Student: A tryptophan on a helix stands out at this site on the Crinkler effector protein N-terminal domain-containing protein from Peronosporaceae. How does the starting minibinder meet it?

Target: MVVQAQLIMLRLECLLSTESENVRVVTVEISPNERISVLQDRLREELDAMEFQAKPDTTMILYHVQKQRLTYRQDPTTKLDVLFLDGVKASASDASSTAVLQNATQLVPWTIISWYLQDQQFTFPDAVDIVVVWKKSDEELV

Starting binder: SRERREAAKAFKIIARILSSFIAAGKIAQKGKKEIEALLVKNQYYFTEEEYDRINSLKRQALQ

Structure prediction before any mutation:
């Protein structure tokens, strides 16, 4: 008798920075067995749907941030997210600052997602898991 | 190229560390941080075969 393995999907809360300084948190459902590059592709699809245009010569870099450090609430009237960093209202630039990212883990595109997400605790619905950062191509040569 | 040679050296180190995790039945955090530093530093110069092998070893270590 063959026992079927149950597929487990992650829901990752991803902070997207737009040109208008508006905060967007999107939920991506993805298998932990996928490579990070698949997560990047899903995020590009979300950005295309938002009509976001990345600056020329930039690359999408993903960081996994500590749970509970970044949280958000969506304003039901404007549909905009309001960020909190360590419980204090914060801007999109605060959330992607060096102070936040120095303690985050940079995600390598070719590796599997579960390598970075060993603890599969319940996701808090208001917590940010992933911060999307755009870096210029010349930084990729380092 | 020099970058490619450095990536090949990093691959061997990563594979050795991951194999030690598999043999020990646990992931040592010092070794995990070393692997991630090497992956970030060399991420554009690994071959697809090397990436596939690293991912296979990572999956085994996570079991």

Tutor: That is the target's W115, surrounded by binder residues L18, F21, K32, I35, K58 and L62 from all three helices. Binder Y51 lies against target W110, and binder D52 forms a salt bridge with target R35. All structures and outcomes here are computed predictions, untested in the laboratory.

Student: What does V to S at position 40, in the binder's second helix, do?

Tutor: The modelled interface deteriorates. V40 rests against target Q106, whereas the serine variant has no reliable placement. A smaller, polar side chain may give up useful packing.

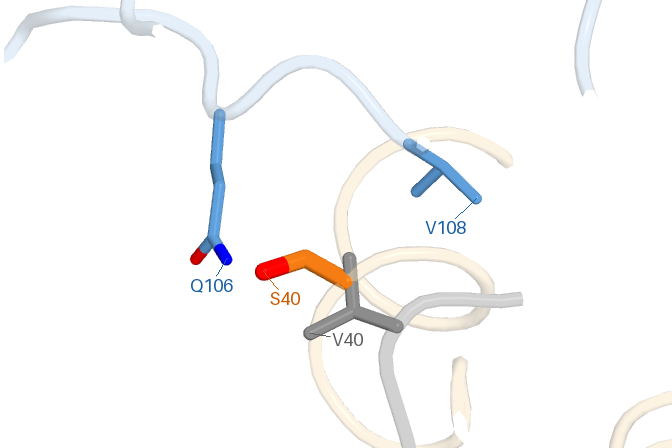
V to S at position 40 near target Q106 and V108, with the old side chain gray, the new one orange and target residues blue. Dashes in these pictures mark polar contacts in a single prediction; the text goes by what most predictions agree on, which may be fewer bonds.

Student: What about L to Q at position 18 with N to H at position 42?

Tutor: The modelled interface improves, making this the current lead. In the first helix, Q18 touches target W115 as leucine did, while position 42 has no consistent target contact either way. Binder Y51 gains target V108, but three hydrogen bonds disappear elsewhere. The contacts don't clearly explain the gain, and neither substitution can be credited alone.

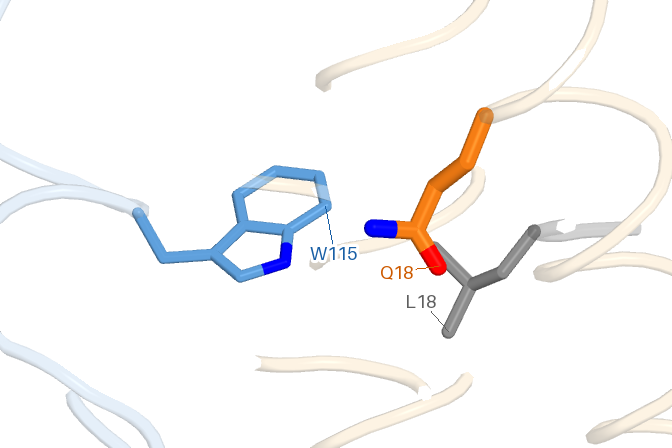
L to Q at position 18 beside target W115.

Student: And I to Y at position 35, in the second helix?

Tutor: The modelled interface deteriorates sharply. I35 sits against target W115, and with tyrosine the binder cannot be placed confidently. The bulky ring probably crowds the space around the tryptophan.

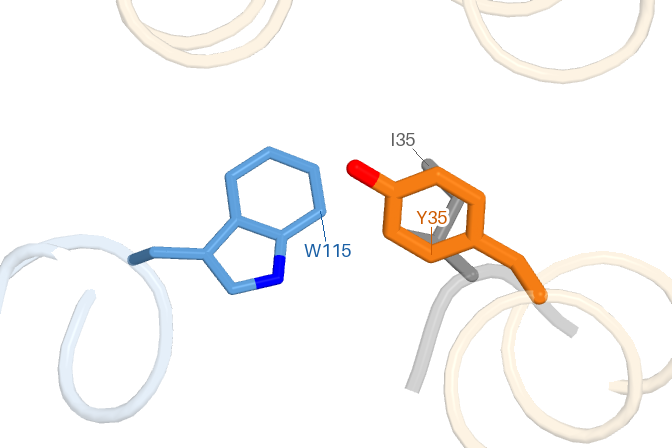
I to Y at position 35 beside target W115.

Student: How does K to L at position 58, in the third helix, fare?

Tutor: It greatly improves the modelled interface and is carried forward. Lysine touched target W115; leucine keeps that contact and adds target I112. Binder I27 also comes against W115, and binder L62 against target S114. A nonpolar side chain plausibly suits this hydrophobic patch better than a charged one that prefers water.

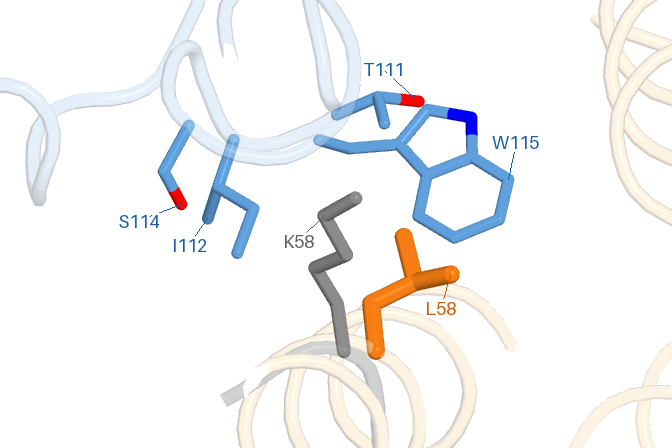
K to L at position 58 near target I112 and W115.

Student: What happens with Q to T at position 43, in a binder loop?

Tutor: The modelled interface gets worse. Glutamine lay against target V108, while threonine meets target W110 instead. New contacts elsewhere with target W110 and T111 don't compensate, suggesting that glutamine's longer reach matters.

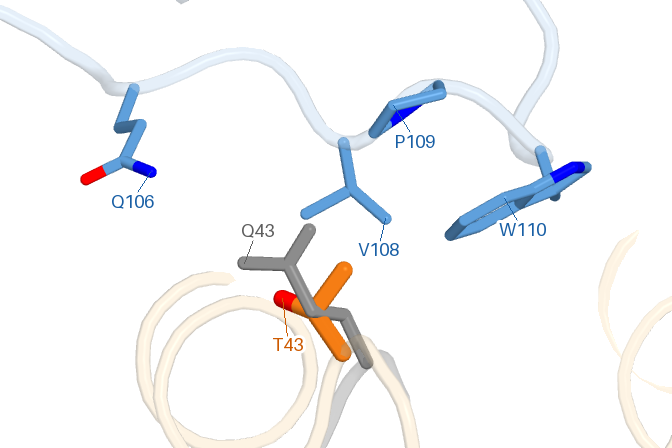
Q to T at position 43 near target V108 and W110.

Student: And L to I at position 62, near the end of the third helix?

Tutor: The modelled interface is about unchanged, and the current lead keeps leucine. Both residues touch target S114, but isoleucine trades target Q118 for W115, which binder I27 stops touching. These shifts may offset each other.

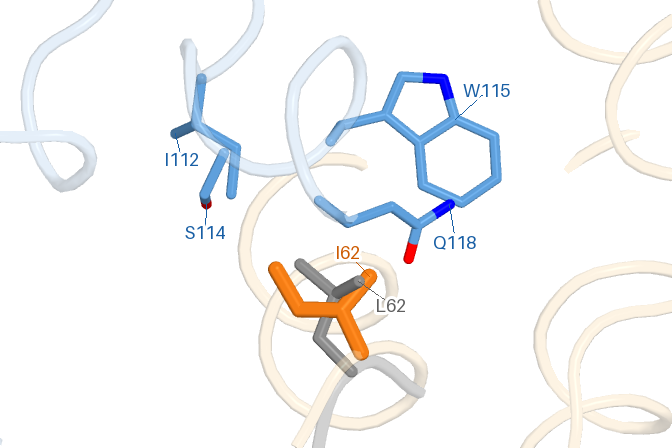
L to I at position 62 near target S114, W115 and Q118.

Student: What does Q to L at position 43 do?

Tutor: It causes a large deterioration in the modelled interface. Where glutamine met target V108, there is now no dependable arrangement to inspect. Leucine is similar in size but nonpolar, so this loop may need a polar tip.

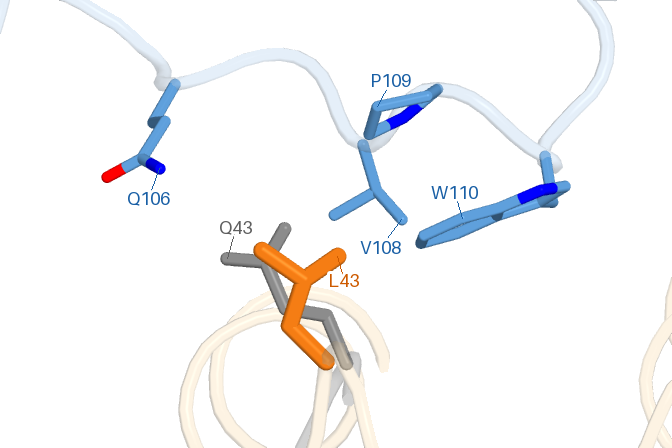
Q to L at position 43 near target V108 and P109.

Student: How about V to N at position 40?

Tutor: The modelled interface deteriorates badly. Valine's packing against target Q106 gives way to a mere brush with Q106 and V108, and binder L39 shifts from target V108 to T111. Together with the serine variant, this suggests a preference for a compact nonpolar residue.

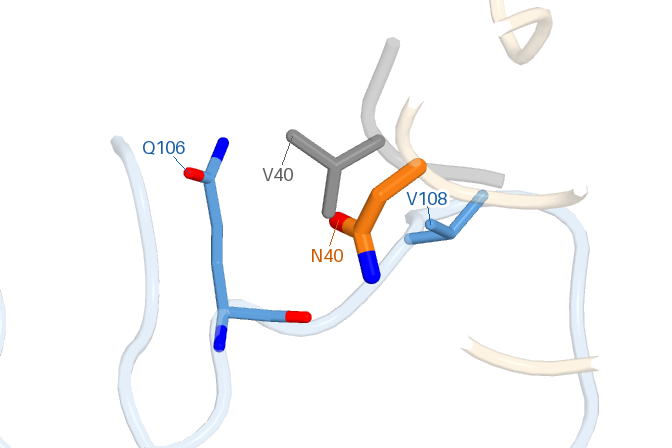
V to N at position 40 near target Q106 and V108.

Student: What if L to F at position 39 accompanies Q to L at position 43?

Tutor: The modelled interface is much poorer. Both original residues touch target V108, and the variant has no trustworthy placement. Leucine at 43 was already very damaging alone, so phenylalanine's own effect is unknown.

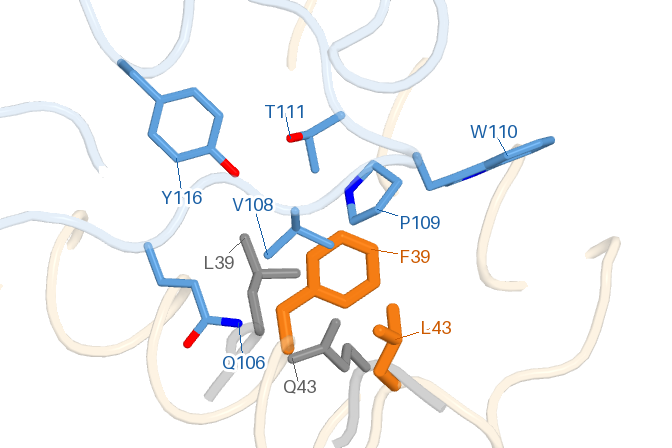
L to F at position 39 and Q to L at position 43 near target V108 and W110.

Student: And L to E at position 39, in the second helix?

Tutor: A steep deterioration of the modelled interface follows. Glutamate keeps leucine's contact with target V108 and adds hydrogen bonds to target T111 and Y116, while binder N55 loses its packing against T111. Those bonds probably cannot repay the cost of partly burying a charge.

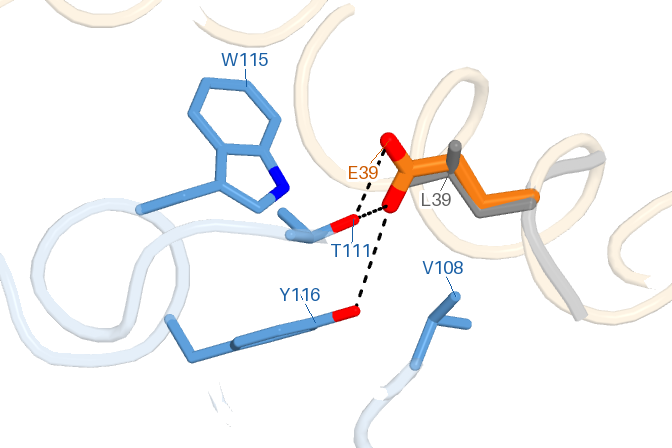
L to E at position 39 near target V108, T111 and Y116.

Student: What comes of E to N at position 36, in the same helix?

Tutor: The modelled interface improves, and this variant becomes the current lead. Glutamate rested against target T105, whereas asparagine hydrogen-bonds to target W115. Its short, neutral amide seems well placed to accept a bond from the tryptophan's ring NH.

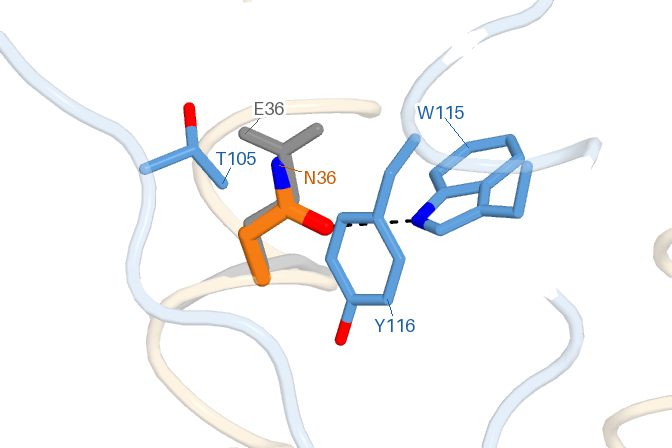
E to N at position 36 near target T105 and W115.

Student: What about Q to N at position 43?

Tutor: That makes the modelled interface far worse. The amide remains, but with one carbon fewer it only grazes target V108 and P109, where glutamine packed against V108. The three replacements together suggest that both length and polarity matter.

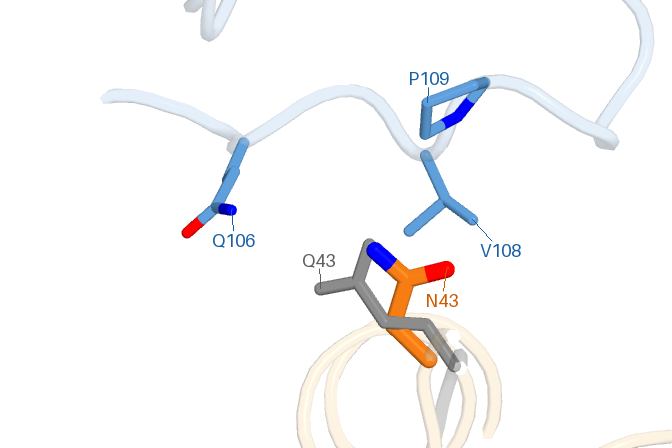
Q to N at position 43 near target V108 and P109.

Student: And D to S at position 52, in the third helix?

Tutor: The modelled interface deteriorates. Neutral serine loses the salt bridge to target R35 and finds no lasting contact. Binder L39 and Y51 also leave target V108, so the charge pair may help position the wider interface.

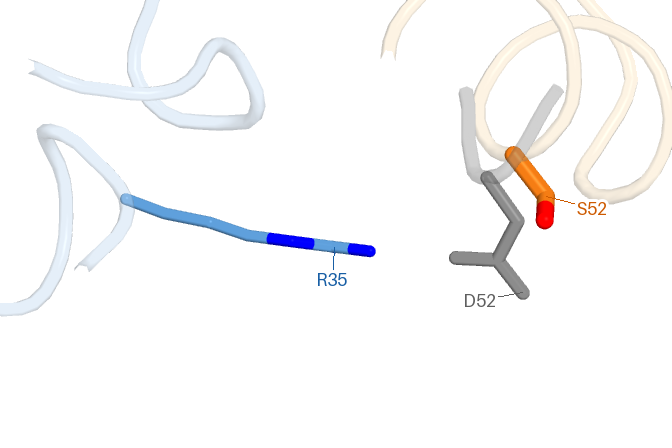
D to S at position 52 beside target R35.

Student: How does N to Q at position 36 with L to A at position 39 turn out?

Tutor: The modelled interface worsens greatly. Q36 exchanges the hydrogen bond to target W115 for bonds to target Y116 and the Q106 backbone. A39 still touches target V108 and adds W110, but binder N55 loses its bond to the target's I112 backbone. Either the longer amide or the smaller hydrophobic residue could be responsible, or both.

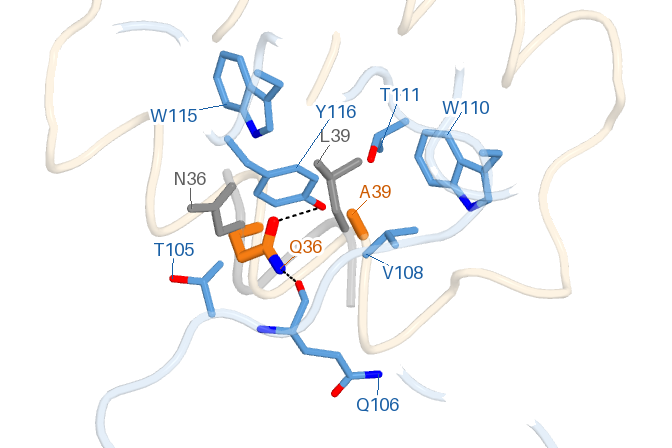
N to Q at position 36 and L to A at position 39 near target V108, W115 and Y116.

Student: What about D to A at position 52 with L to K at position 58?

Tutor: This pair makes the modelled interface deteriorate severely. Alanine loses the salt bridge to target R35. Lysine stays against target W115 and bonds to the target's S114 backbone, but lacks leucine's contact with I112. Earlier variants suggest that both substitutions hurt, though their shares cannot be separated.

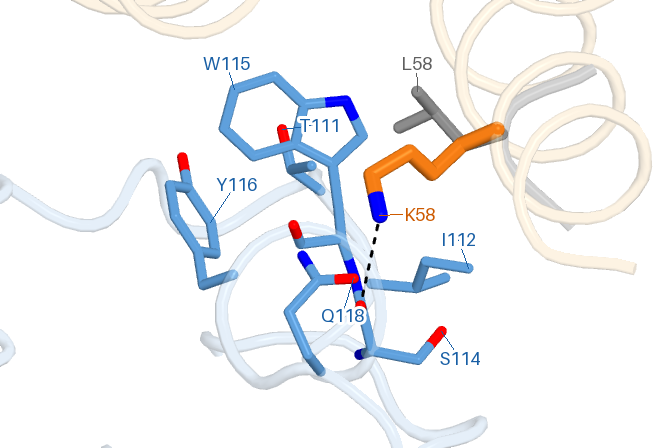
L to K at position 58 near target I112, S114 and W115.

Student: And I to M at position 27 with K to L at position 32?

Tutor: The modelled interface declines sharply. In a binder loop, I27 lay against target W115, while methionine only skims target Q118. In the second helix, L32 touches W115 as lysine did. Binder R59 also loses a hydrogen bond to the target's N33 backbone. Reduced cover of the tryptophan may contribute, but neither substitution is isolated.

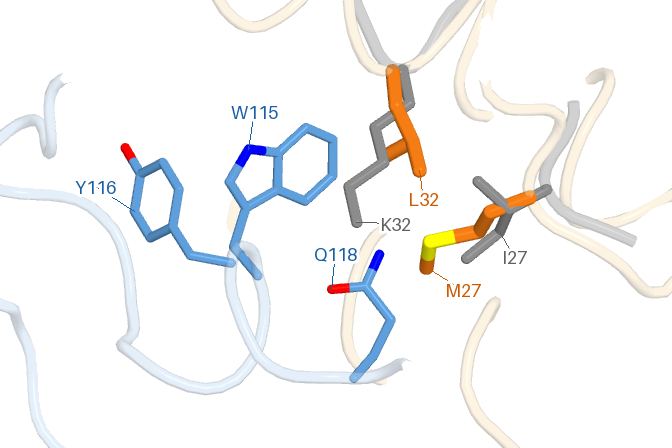
I to M at position 27 and K to L at position 32 near target W115 and Q118.

Student: What does L to Q at position 62 do?

Tutor: The modelled interface holds roughly steady, so leucine stays. Leucine touched target S114 and Q118; glutamine hydrogen-bonds to both, while binder L58 loses target I112. As with isoleucine, the position appears tolerant.

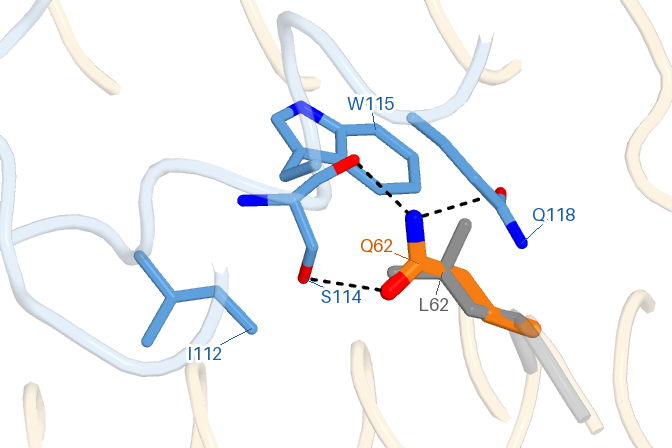
L to Q at position 62 near target S114 and Q118.

Student: Which design comes out best overall?

Tutor: The one carrying L to Q at position 18, E to N at position 36, N to H at position 42 and K to L at position 58. Its modelled interface is confidently predicted and greatly improved over the start.

Final binder: SRERREAAKAFKIIARIQSSFIAAGKIAQKGKKEINALLVKHQYYFTEEEYDRINSLLRQALQ

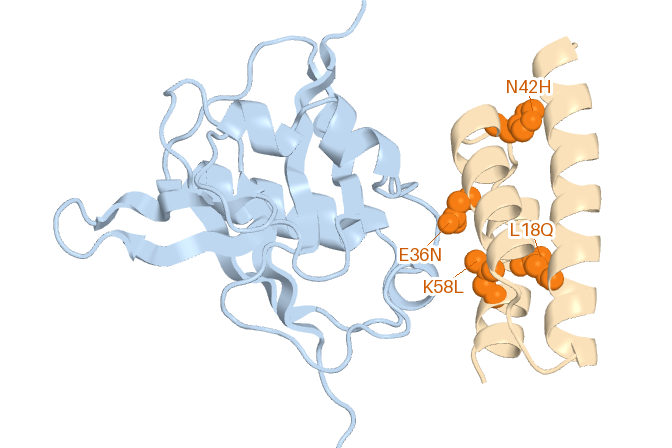
The final complex, with the target pale blue, the binder pale orange and side chains that differ from the start as orange spheres.

Student: So what does this target want from a binder?

Tutor: The predictions favor enclosing target W115 with binder F21, I27, K32, I35 and L58, with that leucine also reaching target I112 and a short amide at 36 bonding to the tryptophan. Around target Q106 and V108, they favor nonpolar L39 and V40 and the long, polar Q43. On the binder's third helix, acidic D52 pairs with target R35, while Y51 covers target W110, and N55 and R59 bond to the target backbone, though no variant probes those three. Position 62 allows some variety.

They disfavor a large ring at 35, a negative charge at 39, small polar residues at 40, shorter or nonpolar residues at 43, losing the acid at 52, and lysine at 58. Extra hydrogen bonds alone do not ensure a better modelled interface.